# Designing a minibinder against a DUF2019 domain protein

The target was a DUF2019 domain-containing protein from Hyphomicrobiales.

Target sequence: MKRDEDLGALSSEEIVKRFEQLCIEQYDAMDREERGRVNRLVWRIHALEMELKSRPGDQRRLLRRFFGHSNMQVRLSAAHANLAIDYPAARREIQDIADSKWGPQCGDAGMTLINLDNGIYRPT

Starting binder: MEIIDRLEKRAEDMSDDPLFVYYLFIFLEAQAPRLNGLSESKAEAFFEVAVEMAKEYLKSKKEKK

Folding the sequences together gives this model.
Amino acid sequence: MKRDEDLGALSSEEIVKRFEQLCIEQYDAMDREERGRVNRLVWRIHALEMELKSRPGDQRRLLRRFFGHSNMQVRLSAAHANLAIDYPAARREIQDIADSKWGPQCGDAGMTLINLDNGIYRPT
Amino acid sequence: MEIIDRLEKRAEDMSDDPLFVYYLFIFLEAQAPRLNGLSESKAEAFFEVAVEMAKEYLKSKKEKK
Repeated sequence: MKRDEDLGALSSEEIVKRFEQLCIEQYDAMDREERGRVNRLVWRIHALEMELKSRPGDQRRLLRRFFGHSNMQVRLSAAHANLAIDYPAARREIQDIADSKWGPQCGDAGMTLINLDNGIYRPT
Repeated sequence: MEIIDRLEKRAEDMSDDPLFVYYLFIFLEAQAPRLNGLSESKAEAFFEVAVEMAKEYLKSKKEKK
């Protein structure tokens, strides 16, 4: 599948749906400890996020609907994507995930909070 | 060499415990796009945070078994 050409042709709503699907796959890959698959999925999700960012009005705002999602990776990735858009809401979501102590997502969320606070991570 | 590749090679050298190295890899790979554009000093600080989180996660996982 030719991701770059396919992304430009997709509507923002189609990209949002693909984002959810790939995050669910990443959740499964992390749970199964499939490192190579996790790596490939992370970069595919990043490409979707960057396409949304490039569109007028920064269409990453559409991922806000995934806050509180039943899948923890969908929740976490959507919150990451919205840190530059609605920092208080996105940070709250990431804090809730870290506090849940759920799977590797709680570790990812905790690292993000630390790196936001120490200035290592500056979302744009 | 990309910064993520260098950090992963360092992770392999850090411990003989394959579970620790594996979870450290998972945390680094989950954060890989955010490593782009970091200075070397910030990437080093990021790595140290990932090491501590892998230790805590592995400890938590062992306590549940």

All structures and effects described here came from computation, not from experiment.

## 1. E8W+Y23R+I26L

The E8W+Y23R+I26L mutant underperformed the starting design in predicted binding. Binder R23 replaced a hydrogen bond to target E33 with a salt bridge, L26 reached target E33 and R35 as well as V38, and W8 found no lasting partner. These apparent gains did not explain the decline.

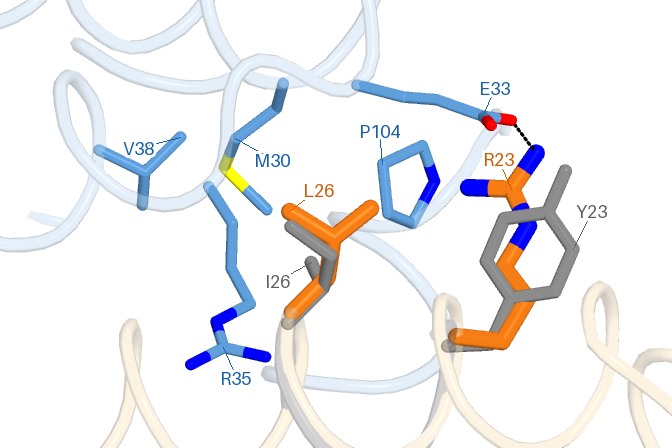
I26L and Y23R near target E33, R35 and V38, with old side chains gray, new ones orange and target residues blue. Here and below, any dashes link polar atoms that lie close in one sampled model; a bond that most other predictions lack is treated as absent in the text.

## 2. E8Q+Y22G+A50Y

The binder bearing E8Q+Y22G+A50Y fell far below the starting design, and could not be modelled reliably on the target. Binder Y22 had rested against target E33 and R35, and A50 against M111. Glycine may have loosened helix 2, or tyrosine may have been too bulky for alanine's place.

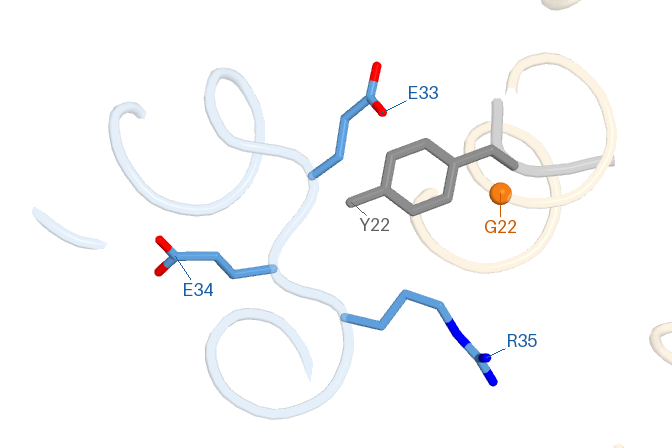
Y22G beside target E33, E34 and R35.

## 3. E29D+Q31H+R34T

Following E29D+Q31H+R34T, the binder was predicted to bind more strongly, and this mutant became the current lead. In helix 2, D29 stayed against target N39 and added a salt bridge to R35. H31 kept a hydrogen bond to target D108 but lost the one to T112, while T34 gave up target H80 and retained Y121. The new charge pair plausibly helped, though no change was tested alone.

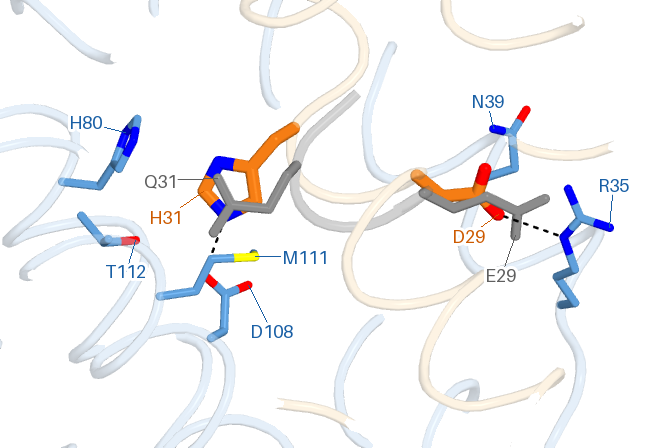
Q31H and E29D with target R35, N39, D108 and M111.

## 4. P33E+L38N+F46H

Here's what P33E+L38N+F46H did: it sharply lowered predicted affinity, leaving no trustworthy binding arrangement. Binder P33 had nestled against target W43 and H46, F46 had covered M111, N115 and I120, and L38 had grazed I120. More polar side chains probably suited these largely nonpolar contacts poorly.

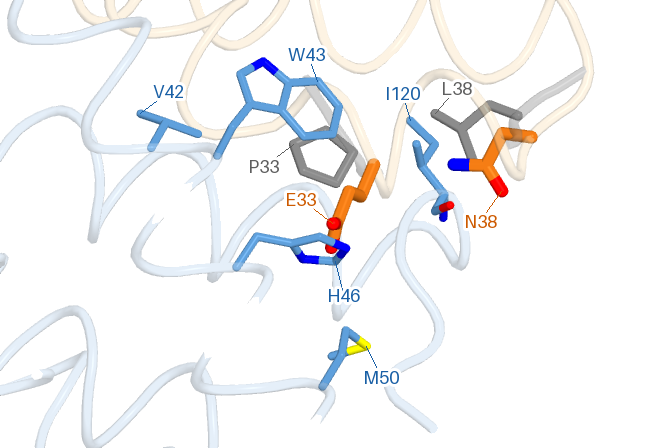
P33E and L38N, overlaid on the earlier pose, near target W43, H46 and I120.

## 5. P33E+K64V

The P33E+K64V mutant's predicted binding fell far short of the current lead. Binder E33 only skimmed target W43 and H46, and its neighbors A32 and T34 lost their contacts with target W43 and Y121. K64 had been peripheral, so the likelier cause was losing proline, whose ring stacks well on aromatic side chains.

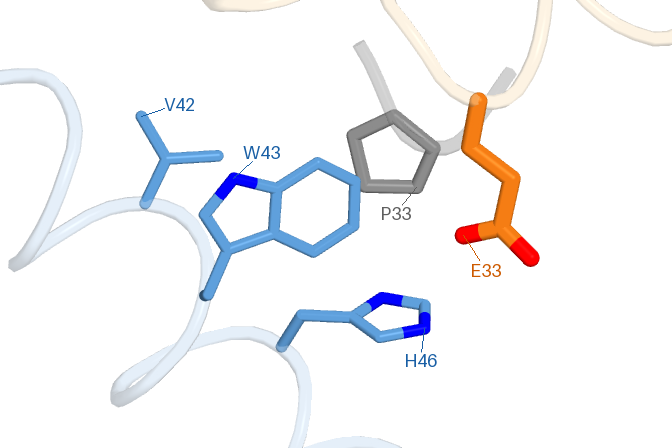
P33E facing target V42, W43 and H46.

## 6. I26V+D29L+K64Q

The binder bearing I26V+D29L+K64Q underperformed the current lead in the model. The shorter V26 kept target M30 but lost V38. L29 lay against target R35 and N39 without being able to form a salt bridge, and Q64 stayed peripheral. Either the lost reach or the lost charge could have mattered.

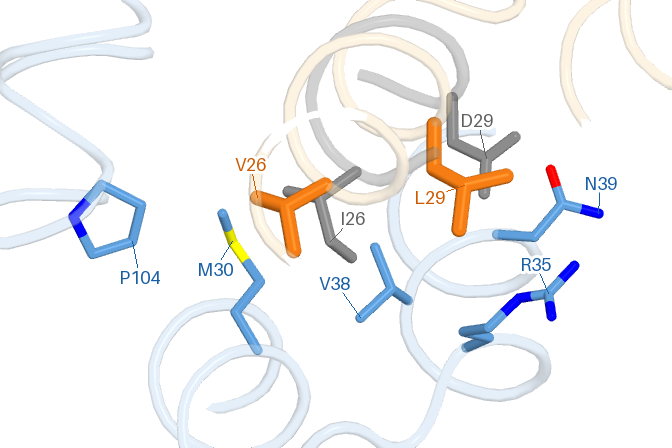
D29L and I26V near target M30, R35, V38 and N39.

## 7. Y23Q+A30T+N36S

Following Y23Q+A30T+N36S, expected binding was about as strong as before, and the current lead stayed. Binder T30 touched target M30 and hydrogen-bonded to D108, where alanine had made little contact. However, Q23 drew back from target P104, and S36 remained marginal at W43. Gains and losses may have cancelled.

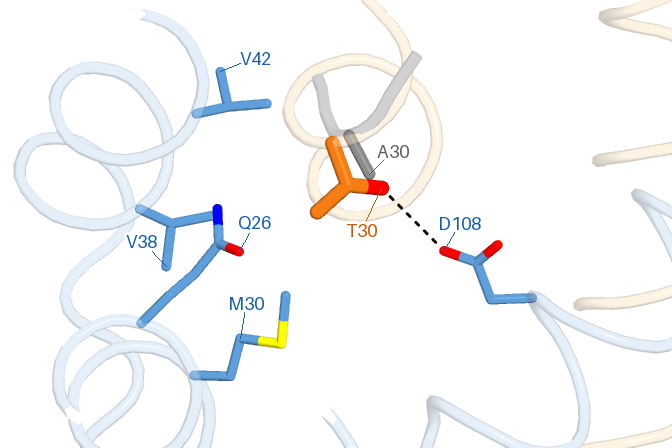
A30T between target M30 and D108.

## 8. E8D+F25M+A32R

E8D+F25M+A32R left predicted affinity essentially unchanged. Binder D8 lost glutamate's salt bridge to target R35, while M25 lay against R35 as phenylalanine had. R32 kept contact with target W43 but put a positive charge near R35. The interface seemed to tolerate all this, but nothing was carried forward.

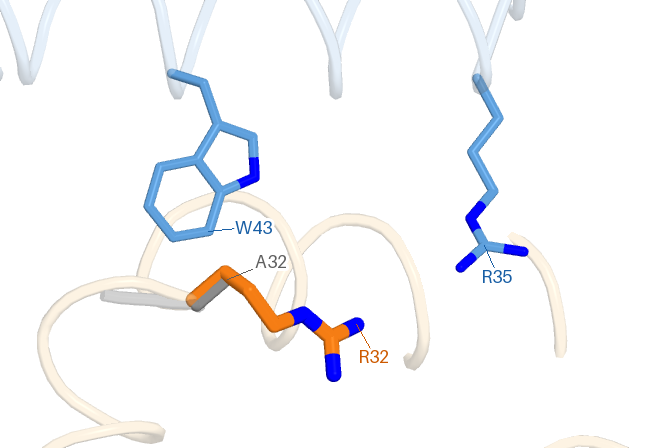
A32R beside target R35 and W43.

## 9. F25M+L38Q

The F25M+L38Q mutant's modelled binding trailed the current lead. Binder M25 again leaned on target R35. In the loop, Q38 lost leucine's light touch on target I120, and nearby binder K42 lost I120 too. Since F25M had been tolerated in mutant 8, L38Q was the stronger suspect.

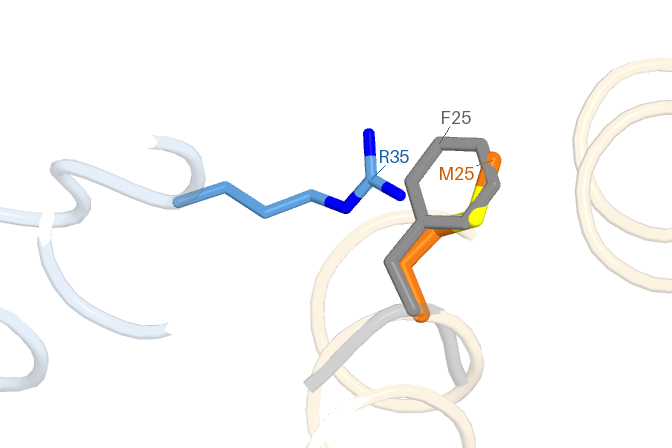
F25M against target R35.

## 10. H31N+F46M+Y57V

The binder bearing H31N+F46M+Y57V was predicted to perform like the current lead, which was retained. N31 preserved the hydrogen bond to target D108, and M46 covered target M111, N115 and I120 as phenylalanine had. V57 made only faint contact where tyrosine had lain on target G103 and P104. None of the three rings appeared indispensable.

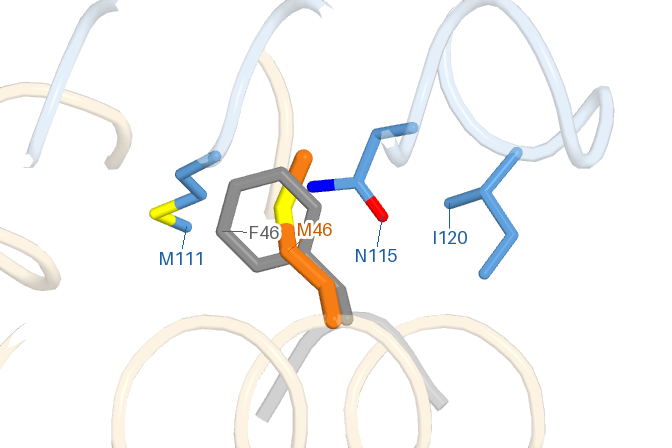
F46M over target M111, N115 and I120.

## 11. I26L+A30L

Following I26L+A30L, computed binding was stronger, making this the current lead. Binder L26 kept target M30 and traded V38 for P104, while L30 reached target M30, which alanine had not. Two leucines a helical turn apart probably enclosed that methionine better. I26L had also been in the weaker mutant 1, so it was no guarantee of improvement.

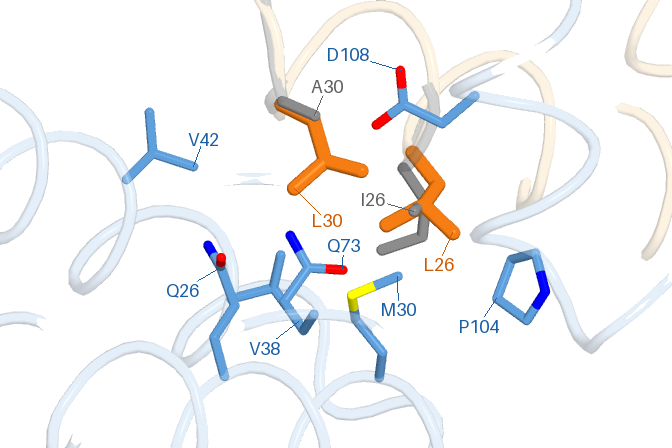
I26L and A30L around target M30, V38 and P104.

## 12. L38E+A50S+M53F

L38E+A50S+M53F cut predicted affinity steeply. Binder E38 lost touch with target I120, and S50, like alanine, only brushed M111. F53 kept methionine's contacts with target G107, G110 and M111 and added I114, yet contacts elsewhere with target W43 and C106 disappeared. A rigid ring may have held helix 3 off this flat surface, though the new loop charge could also have hurt.

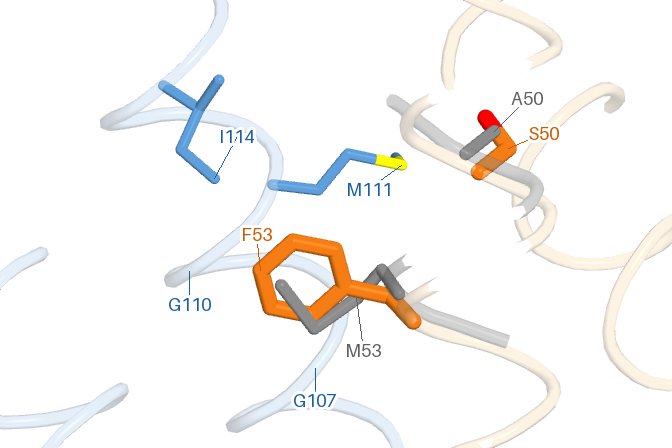
M53F and A50S along target G107, G110, M111 and I114.

## 13. F27S+F46L+K64R

The F27S+F46L+K64R mutant's predicted binding was far below the current lead. Binder F27 had spanned target P104, G107, D108 and M111, whereas serine scarcely reached M111. L46 lost only target N115, and R64 made no lasting contact. Removing the ring from the space above target G107 seemed the likeliest cause.

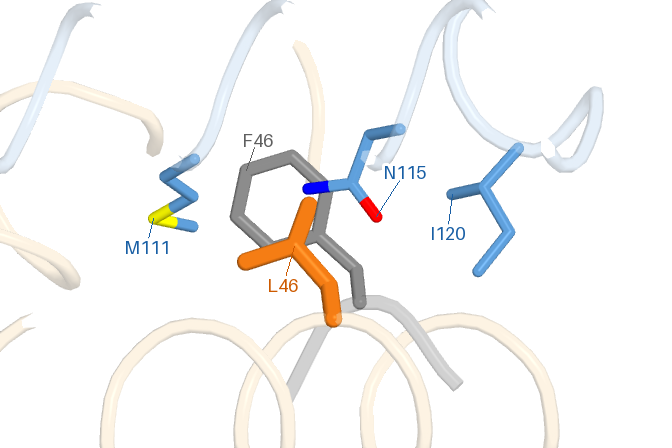
F46L near target M111, N115 and I120.

## 14. F25Q+F46A+M53Q

The binder bearing F25Q+F46A+M53Q outperformed the current lead in the prediction and replaced it. Q25 stayed against target R35, A46 largely withdrew from M111, N115 and I120, and Q53 kept G110 and M111 but released G107. Meanwhile binder L26 and L30 both gained target V38. Less bulk on helix 3 may have let helix 2 settle better, but the changed residues' own contacts did not explain the gain.

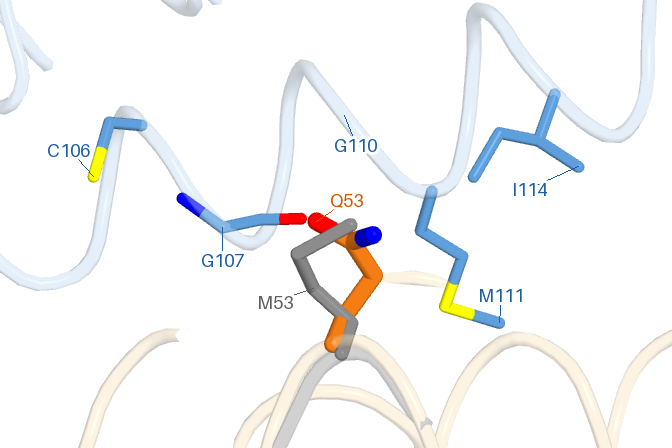
M53Q beside target G107, G110 and M111.

## 15. Y23F+L30Q+L38M

Following Y23F+L30Q+L38M, the binder was expected to bind much more weakly. Q30 exchanged leucine's contacts with target M30, V38 and D108 for a hydrogen bond to target Q26. F23 gained target G107 while binder F27 lost both G107 and P104, and M38 added target I120. Disrupted nonpolar packing along helix 2 probably outweighed the additions.

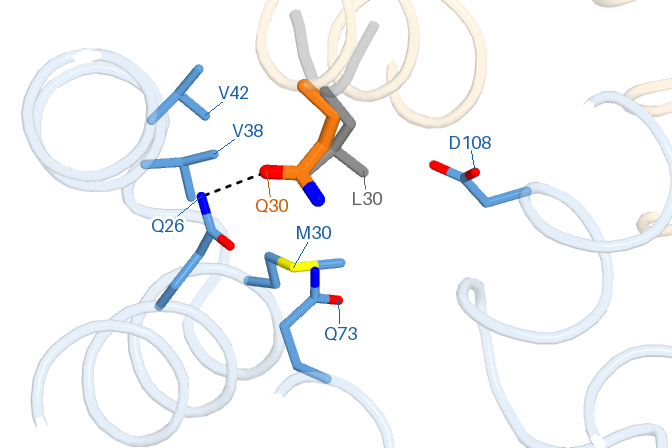
L30Q among target Q26, M30, V38 and D108.

## 16. E8K+F20L

E8K+F20L kept predicted affinity about level, and was not adopted. Binder K8 gave up the salt bridge to target R35, and position 20 had no persistent target contact with either side chain. Together with mutant 8, this suggested that the salt bridge from helix 1 was dispensable.

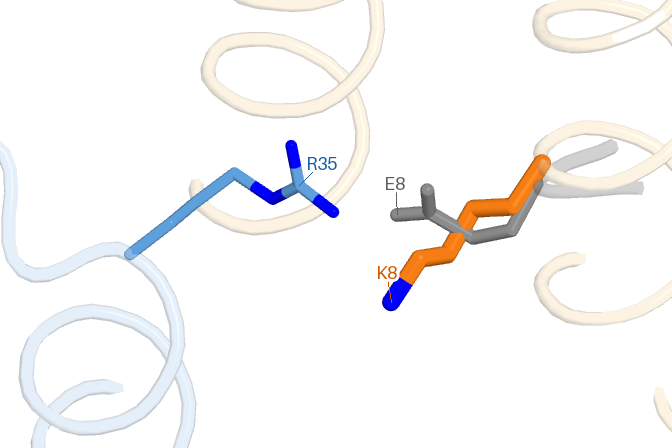
E8K near target R35.

## 17. Y22E+L35I+E48K

The Y22E+L35I+E48K mutant's computed binding paralleled the current lead without displacing it. Binder E22 only grazed target E33 and R35, where tyrosine had sat firmly. I35 remained marginal at target M111 and Y121, and K48 made no lasting contact. The tolerance of Y22E suggested that mutant 2 had suffered from more than a missing ring.

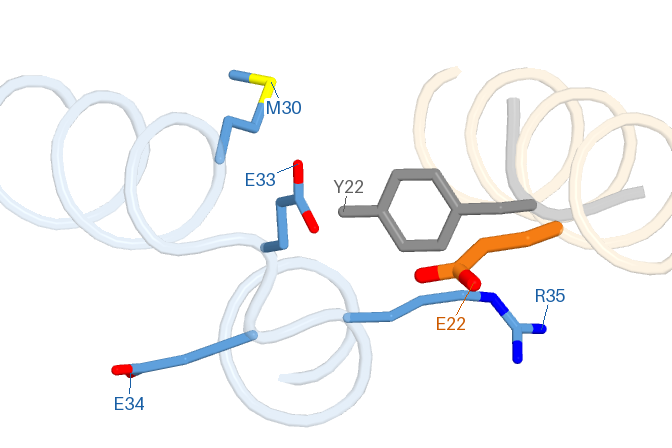
Y22E beside target E33 and R35.

## 18. Y22E+K42N+A45K

The binder bearing Y22E+K42N+A45K performed like the current lead in the model, and the lead was kept. E22 placed a negative charge near target E33, while N42 removed a positive one near target R122. Binder N42 and K45 both kept contact with target I120. One repulsion may simply have replaced another.

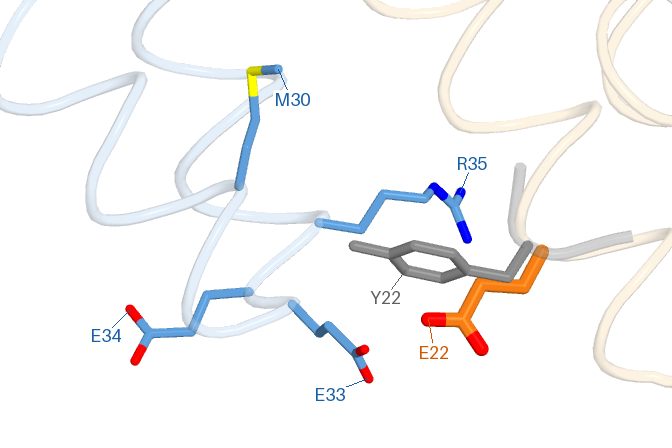
Y22E near target E33, E34 and R35.

## What this target wants from a binder

The best design was mutant 14, which carried F25Q+I26L+E29D+A30L+Q31H+R34T+F46A+M53Q. It had a confidently modelled interface and was predicted to bind far better than the start.

Final binder: MEIIDRLEKRAEDMSDDPLFVYYLQLFLDLHAPTLNGLSESKAEAAFEVAVEQAKEYLKSKKEKK

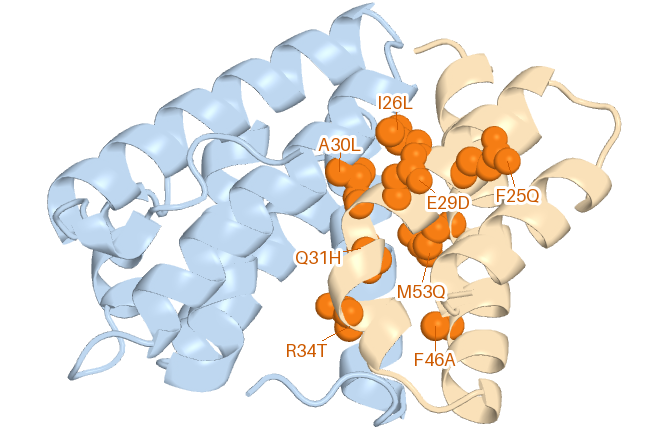
The final complex, with the target pale blue, the binder pale orange and side chains that differ from the start as orange spheres.

Changes always came in groups, so each position's role is an inference. The predictions favored a nonpolar core on binder helix 2: leucines at 26 and 30 for target M30, V38 and P104, an aromatic ring at 27 over target P104 and G107, and proline at 33 against target W43 and H46. Beside that core, they favored aspartate at 29 for target R35, and a hydrogen-bonding side chain at 31, histidine or asparagine, for target D108.

On helix 3, the predictions favored modest bulk along target G110 and M111, with alanine at 46 and 50 and a flexible side chain at 53. Loop position 38 was best left as leucine, since every replacement came in a weaker mutant. Binder positions 8, 22 and 25 tolerated some variety.

The changes to avoid, on these predictions, were glutamate at 33, serine at 27, glutamine at 30 and large rings at 50 or 53, along with glycine at 22. An added hydrogen bond or salt bridge did not by itself signal better predicted binding.